# Minibinder mutations against a bacterial LuxR family transcriptional regulator

The target is a bacterial LuxR family transcriptional regulator.

Target sequence: MNNSPKHILIADDHDVVRYGVMLLIKELLPWAQVSQVGSFTDALDVVEKNELDLVVLDINIPGGNNIQMLEILEKKQKGIKVLIFSAYDESLYALRYLQAGAKGYLYKQNSNSDVKLALQSVLNGGTYMSKTVKDSLINNLLNNNNEDQNPIDILSNREFEVAQMLIYGHGITEISSALKLQMSTVSTYKNRIFEKLNVDNIVQLIDKFRLWNITEANN

Starting binder sequence: SSEIYRRLWAAFDAALSRSTDFSEAEKRLLRRRFRERLDQTEALAENGRYEDAEYQADIFALVALEV

Predicted complex (target, then binder):
Amino acid sequence: MNNSPKHILIADDHDVVRYGVMLLIKELLPWAQVSQVGSFTDALDVVEKNELDLVVLDINIPGGNNIQMLEILEKKQKGIKVLIFSAYDESLYALRYLQAGAKGYLYKQNSNSDVKLALQSVLNGGTYMSKTVKDSLINNLLNNNNEDQNPIDILSNREFEVAQMLIYGHGITEISSALKLQMSTVSTYKNRIFEKLNVDNIVQLIDKFRLWNITEANN
Amino acid sequence: SSEIYRRLWAAFDAALSRSTDFSEAEKRLLRRRFRERLDQTEALAENGRYEDAEYQADIFALVALEV
């Protein structure tokens, strides 16, 4: 067992959020080293230079805002523990990020006691999910024939990335460049997204995601 | 591979057996549904829908963790 103080990184561009999380970490772990960054680029610099016990990551952080952040962090430090701390509604995003390897998902409107519980669980090698997310997992299992599903859960990781850029108005060329995919591959993903969500155009795609409050997750 | 689905089933079954949150009737229903969903996921993989199958398998791993 490593007896050195824990080193936790907080990656969020909001000063008040970082300070609040830092205070909660210090309450739980008075001797923890806490690093703070306001961009994903700066987070990567810290990860390259330090062995971290935990990253508390805002998915809206400048230079990030992509589920690929988890893969990038894992490549920089194998086995890195990431706790997502997000303004995005957990009913829409939590399962997707947990599936991608996050050790927890915290909705920023949760109480300070929930934040502490999540920190404790992940630092002790567990996974944190809110009761809402846990209930959703069980309910989804029980009602597998119900097609009224969260559109994010219907899509694969690549389809989700493409869909997210499409609803923000990005064209095939921009998506191809951003995701390092051939333009024909992006078109194939676009067609699959439309088929899976039973939509015919971008306006209908946007409407499908608005019904599930996806627009809030991007603001 | 079919081994991944066998391991997921075993993990779920063990976790559910230890759980005190469900009645025996509820446990029987959950086992049946989990088996059905695993079979559907494996069929996706057999039909070349590998990304869809992988996503669903990861979700079921989370289910097994949380029961």
């Amino acid at each position: 067992m490593n007896n050195s103080p824990k080193h936790i990184l907080i990656a969020d561009d909001h000063d008040v959020v970082r300070y609040g999380v830092m205070l909660l970490i210090k309450e739980l772990l008075p001797w923890a080293q806490v690093s703070q960054v306001g961009s994903f680029t700066d987070a990567l610099d810290v990860v390259e230079k330090n062995e971290l016990d935990l990253v508390v990551l805002d998915i809206n952080i400048p230079g990030g805002n992509n589920i690929q952040m988890l893969e990038i962090l894992e490549k920089k430090q194998k086995g890195i523990k990431v706790l997502i701390f997000s303004a995005y509604d957990e009913s829409l995003y939590a399962l997707r990020y947990l599936q991608a390897g996050a050790k927890g998902y915290l909705y920023k409107q949760n109480s300070n006691s929930d934040v502490k519980l999540a920190l404790q669980s992940v630092l002790n090698g567990g996974t944190y999910m809110s009761k809402t997310v846990k209930d959703s997992l069980i309910n989804n299992l029980l009602n597998n024939n119900n097609e009224d599903q969260n559109p994010i859960d219907i899509l694969s990781n690549r389809e989700f990335e493409v869909a997210q850029m499409l609803i923000y108005g990005h064209g095939i060329t921009e998506i191809s460049s951003a995701l390092k995919l051939q333009m024909s591959t992006v078109s194939t993903y676009k067609n699959r997204i439309f088929e899976k969500l039973n939509v015919d155009n971008i306006v209908q795609l946007i409407d499908k995601f608005r019904l599930w409050n996806i627009t809030e997750a991007n603001n | 591979s079919s081994e991944i689905y066998r391991r997921l089933w075993a993990a779920f079954d063990a976790a559910l057996s230890r759980s005190t949150d469900f009645s025996e009737a509820e446990k029987r229903l959950l086992r049946r549904r989990f088996r059905e969903r695993l079979d559907q996921t494996e069929a996706l993989a057999e039909n070349g829908r590998y990304e869809d199958a992988e996503y669903q398998a990861d979700i079921f791993a989370l289910v097994a963790l949380e029961v």

All structures and binding effects described here come from computation, and none has been measured.

## 1. R33F and Y55Q

In the starting binder, Arg33 on helix 2 lies against target Leu141. Binder Tyr55, on helix 3, touches target Arg96, Gln99 and Asp153, with a hydrogen bond to the aspartate. Changing them to phenylalanine and glutamine gives a mutant that ranks lower.

It has no reliable binding pose, so its contacts are unknown. Losing the broad tyrosine ring is a plausible cost, but the effects of the two mutations cannot be separated.

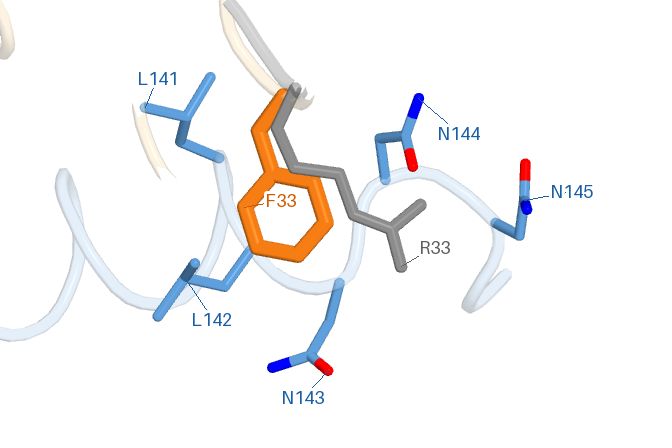
R33F overlaid on the parent pose, with the old side chain in gray, the new one in orange, and target residues including Leu141, Leu142 and Asn144 in blue. Only one of the repeated predictions is pictured each time, with dashes for its possible hydrogen bonds; the description keeps to bonds found in a majority of the models.

## 2. Y55T and V63I

Here threonine replaces binder Tyr55 beside target Arg96, Gln99 and Asp153, while isoleucine replaces Val63, which meets target Leu137 farther along helix 3. The pair is predicted to bind more weakly than the parent sequence.

Again the binder cannot be placed with confidence. Both mutants that shrink Tyr55 fall behind, which suggests that the ring matters, although each carries a second mutation that could be responsible.

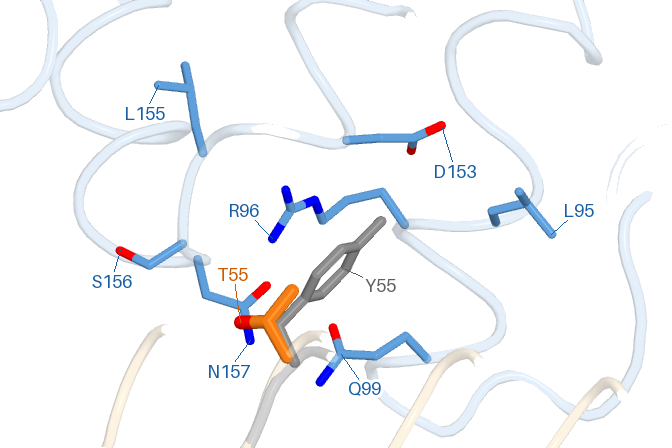
Y55T superimposed on the parent pose, near target Arg96, Gln99, Asp153 and Ser156.

## 3. E36K

This mutation reverses the charge of Glu36, a residue on binder helix 2 that only grazes target Asn144. The modelled interaction gets weaker.

No dependable pose emerges, and such a marginal contact does not explain the result. One possibility is that another positive charge is unwelcome on a helix already rich in arginine.

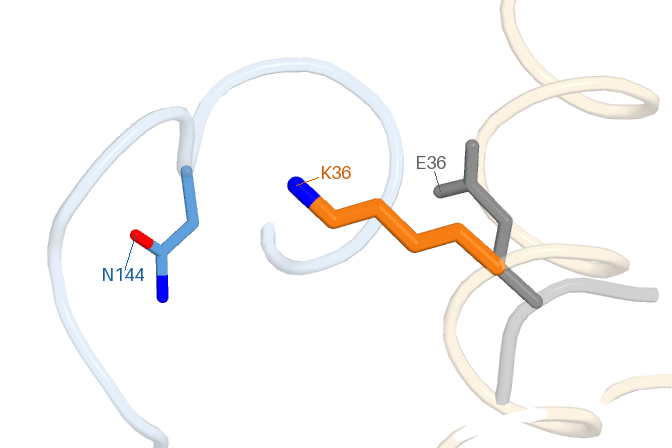
E36K beside target Asn144.

## 4. L62K

Leu62 on binder helix 3 sits against target Leu98, Met129 and Leu137. With lysine in its place, the mutant is inferior by the score, and the starting design remains the parent sequence.

The pose is too uncertain to assign contacts to the lysine. The leucine's partners are all hydrophobic, so the likely problem is the cost of pulling a charged group out of water and into a greasy patch.

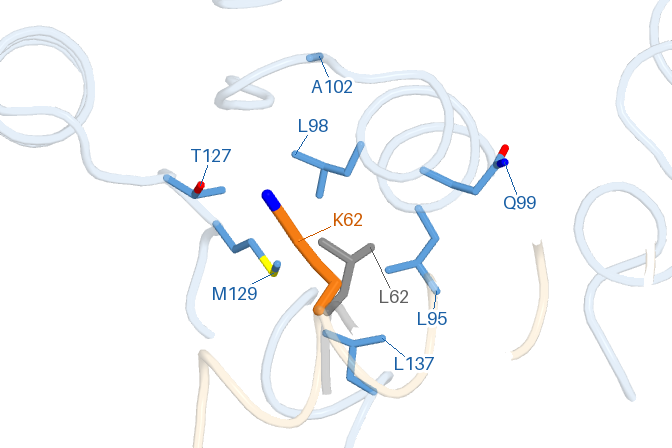
L62K laid over the parent pose, among target residues including Leu98, Met129 and Leu137.

## 5. E66A

Near the end of binder helix 3, Glu66 contacts target Met129, Lys134 and Leu137. Once it is trimmed to alanine, the binder is predicted to bind far more tightly, and E66A becomes part of the parent sequence.

Ala66 still touches target Lys134 and Leu137. Elsewhere, binder Arg33 picks up target Leu142 and binder Val67 picks up target Ile138, although binder Tyr55 loses its hydrogen bond to target Asp153. A glutamate near a lysine looks attractive, but the starting model shows no salt bridge between them. Alanine probably removes a poorly compensated charge from a largely nonpolar surface and lets the helix settle against it. Its preference for helices may help too.

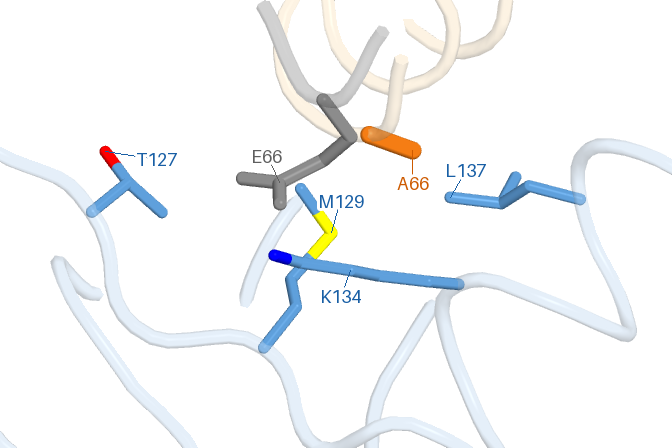
E66A with target Thr127, Met129, Lys134 and Leu137.

## 6. R37L

Arg37 on binder helix 2 hydrogen-bonds to the backbone of target Asn140 and leans on target Leu141. Substituting leucine makes the modelled interface deteriorate sharply.

Leu37 keeps the contact with target Leu141, but its side chain cannot donate a hydrogen bond. The arginine's value therefore seems to lie in reaching the target backbone with a polar tip, which hydrophobic contact alone does not replace.

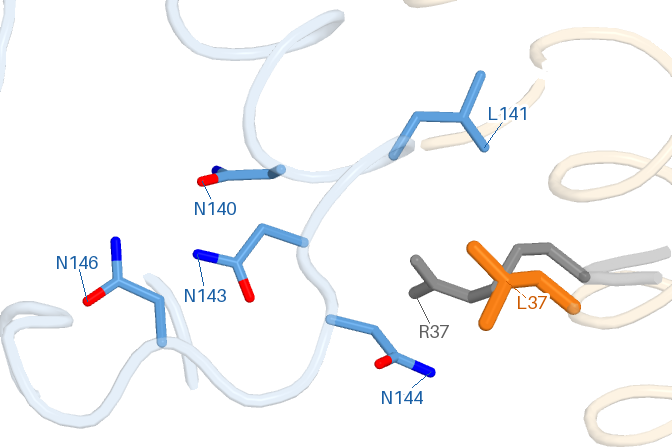
R37L next to target Asn140, Leu141 and Asn144.

## 7. L29I

Binder Leu29, on helix 2, rests on target Leu142 and is exchanged for its isomer, isoleucine. The mutant ranks about level with the parent sequence and is not carried forward.

Ile29 only brushes target Leu142. Meanwhile, binder Arg33 trades a hydrogen bond to target Asn144 for one to the backbone of target Leu141. Either close packing at position 29 is dispensable, or the rearrangement makes up for it.

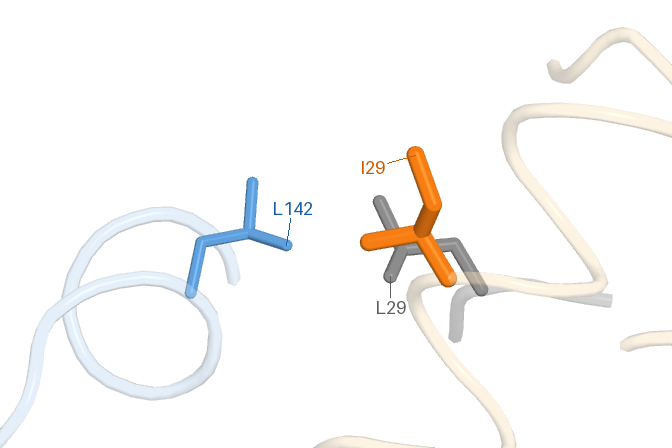
L29I facing target Leu142.

## 8. F22Q and L62F

Phe22, in a binder loop, contacts target Ile138, and binder Leu62 now lies against target Leu98, Gln99 and Leu137. With glutamine at 22 and phenylalanine at 62, the modelled interaction gets weaker.

Gln22 makes no lasting contact. Phe62 keeps target Leu98 and Gln99 but touches Met129 in place of Leu137. The cost could come from the lost hydrophobic contact in the loop, from a poorer fit of the larger ring at 62, or from both.

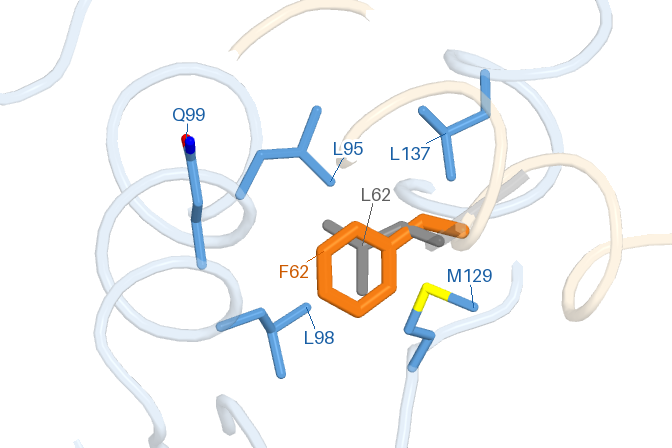
L62F among target Leu95, Leu98, Gln99, Met129 and Leu137.

## 9. I59V and F60L

Both mutations reduce the size of a hydrophobic residue on binder helix 3. Ile59 touches target Leu95 and Gln99, whereas Phe60 has no consistent partner on the target. The modelled interface improves, and both mutations join E66A in the parent sequence.

Val59 only skims target Leu95 and Leu137, Leu60 just reaches target Leu141, and binder Phe12 loses its contact with that leucine. These contacts do not explain the gain. Smaller side chains might let the helices seat more comfortably, but neither mutation can be credited individually.

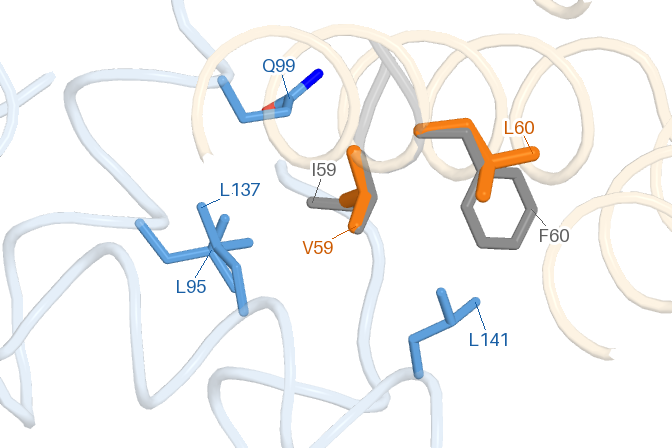
I59V and F60L with target Leu95, Gln99, Leu137 and Leu141.

## 10. V63A and L65A

On binder helix 3, Val63 meets target Leu137 and Leu65 meets target Thr127. Cutting both back to alanine yields a mutant that ranks lower.

Ala63 makes only glancing contact with target Leu137 and Ile138, as does Ala65 with target Met129. Binder Phe12 regains target Leu141, but binder Val67 comes away from target Ile138. Methyl groups are probably too short to fill the space at one or both positions.

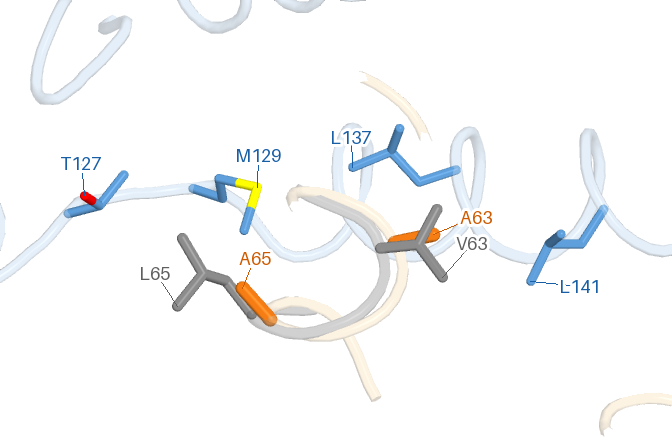
V63A and L65A near target Thr127, Met129, Leu137 and Leu141.

## 11. F34V

The ring of Phe34, on binder helix 2, lies against target Leu141. The valine mutant is predicted to bind more weakly.

Val34 still reaches that leucine, but binder Asp58 loses its hydrogen bond to target Gln99, and binder Val67 loses target Ile138. Since both losses are on helix 3, the large ring may help to position the binder's helices as well as touching the target.

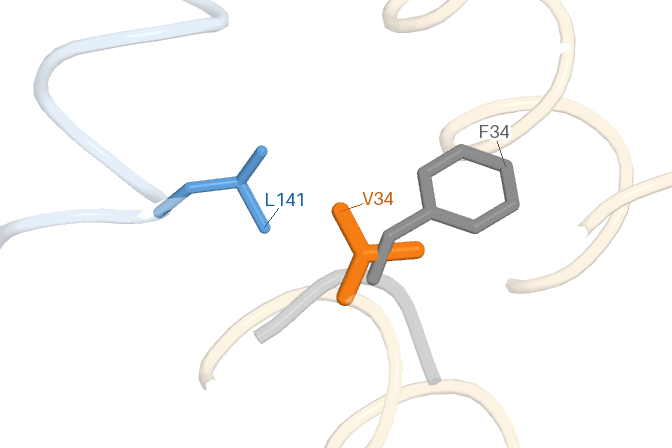
F34V against target Leu141.

## 12. F34Y

Tyrosine adds a hydroxyl to binder Phe34, the same ring that contacts target Leu141. Predicted binding is essentially unchanged, and the parent sequence keeps phenylalanine.

Tyr34 holds on to target Leu141, while binder Leu62 loses touch with target Leu137. Set beside the valine result, this suggests that the position benefits from aromatic bulk and tolerates the hydroxyl.

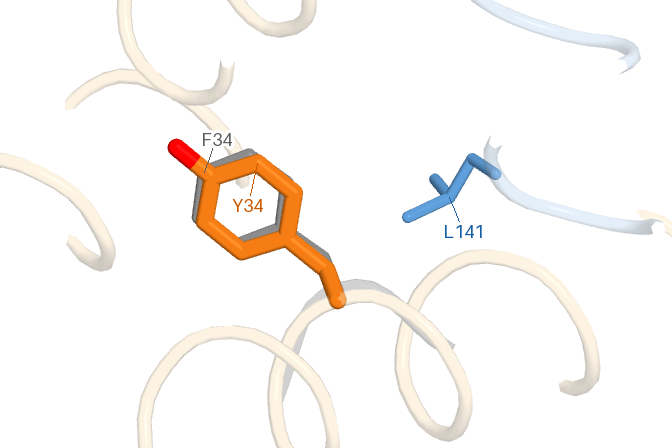
F34Y alongside target Leu141.

## 13. L29S and F34Q

Binder Leu29 and Phe34 cover target Leu142 and Leu141, respectively, and here both become polar. By the score, this mutant is inferior to the parent sequence.

Ser29 hardly reaches target Leu142. Gln34 still contacts target Leu141, but the hydrogen bond from binder Arg37 to the backbone of target Asn140 disappears. Polar side chains are probably poor partners for these leucines, and the lost bond may add to the cost, as R37L suggests. Each mutation's share is unknown.

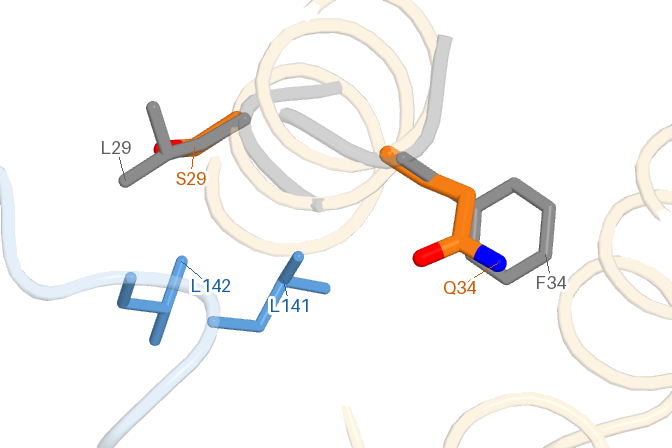
F34Q and L29S opposite target Leu141 and Leu142.

## 14. R49D

Binder Arg49 sits in a loop close to another positive charge, target Arg192. Switching it to a negatively charged aspartate leaves the ranking about where it is, so the mutation is not kept.

The like-charge pairing goes away, but Asp49 finds no stable partner on the target. The repulsion may be mild to begin with, as is common where water screens flexible side chains.

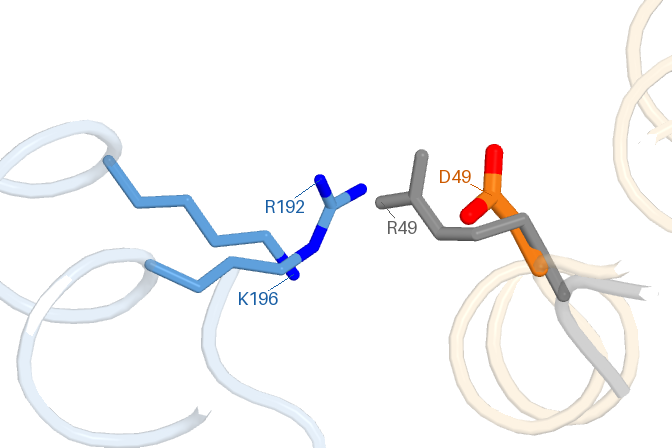
R49D with target Arg192 and Lys196.

## 15. L29F and Q40N

On binder helix 2, phenylalanine replaces Leu29, the partner of target Leu142, and asparagine replaces Gln40, which has no persistent target contact. The modelled interface deteriorates.

Phe29 still lies on target Leu142 and Asn40 remains without a partner, so the contacts offer no explanation. The ring may fit awkwardly, or asparagine, a poorer helix former than glutamine, may destabilize the helix.

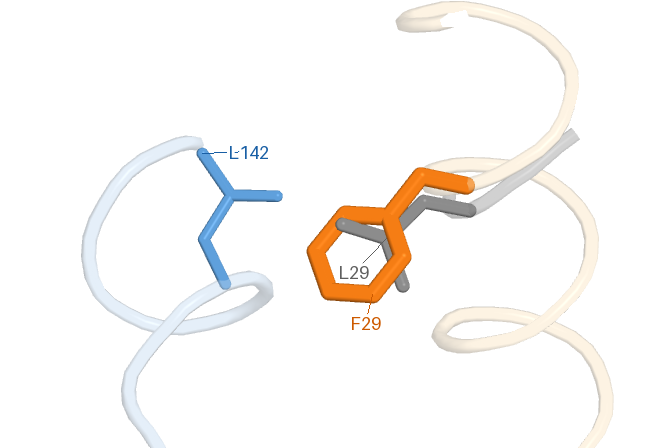
L29F beside target Leu142.

## 16. L65I

Leu65 on binder helix 3 touches target Thr127. With isoleucine there, the modelled interaction is about as strong as before, and the parent sequence stays as it is.

Ile65 contacts target Met129 as well as Thr127. Either isomer appears to serve, and an added contact does not necessarily mean tighter predicted binding.

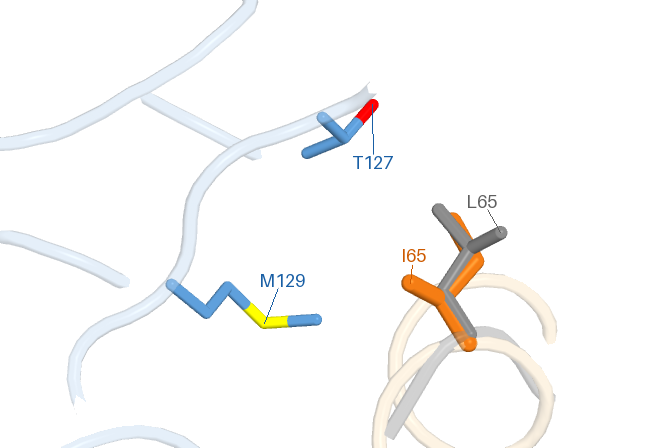
L65I next to target Thr127 and Met129.

## The resulting design and what the predictions favor

The best design overall is mutant 9, which carries I59V, F60L and E66A. It ranks far higher than the start, and its interface is predicted with confidence.

Final binder sequence: SSEIYRRLWAAFDAALSRSTDFSEAEKRLLRRRFRERLDQTEALAENGRYEDAEYQADVLALVALAV

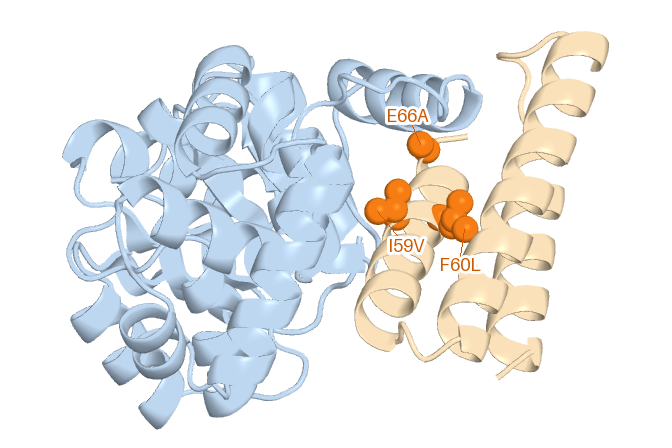
The whole final complex, with the target in pale blue, the binder in pale orange and the side chains that differ from the start as orange spheres.

The predictions favor a largely nonpolar face on binder helix 3. Leu62 and Val63 cover target Leu137, with Leu62 also reaching target Leu98 and Gln99, while Ala66 and Val67 meet target Ile138. The clearest preference is for small, neutral alanine over glutamate at 66. Valine at 59 and leucine at 60 are favored as a pair, and 65 accepts leucine or isoleucine.

Binder helix 2 covers target Leu141 and Leu142. Here the predictions favor leucine or isoleucine at 29, an aromatic ring at 34 and, above all, arginine at 37 to reach the backbone of target Asn140.

Polar contacts complete the modelled interface. Binder Glu51, Tyr55 and Asp58 hydrogen-bond to target Tyr189, the Ile152 backbone and Gln99, respectively, and binder Asp52 forms a salt bridge with target Lys196. None of these binder residues is mutated alone, so their individual importance is less certain.

The single changes to avoid are lysine at 36 or 62, leucine at 37 and valine at 34. Evidence from paired mutations also argues against shrinking Tyr55, making both 29 and 34 polar, or cutting both 63 and 65 to alanine.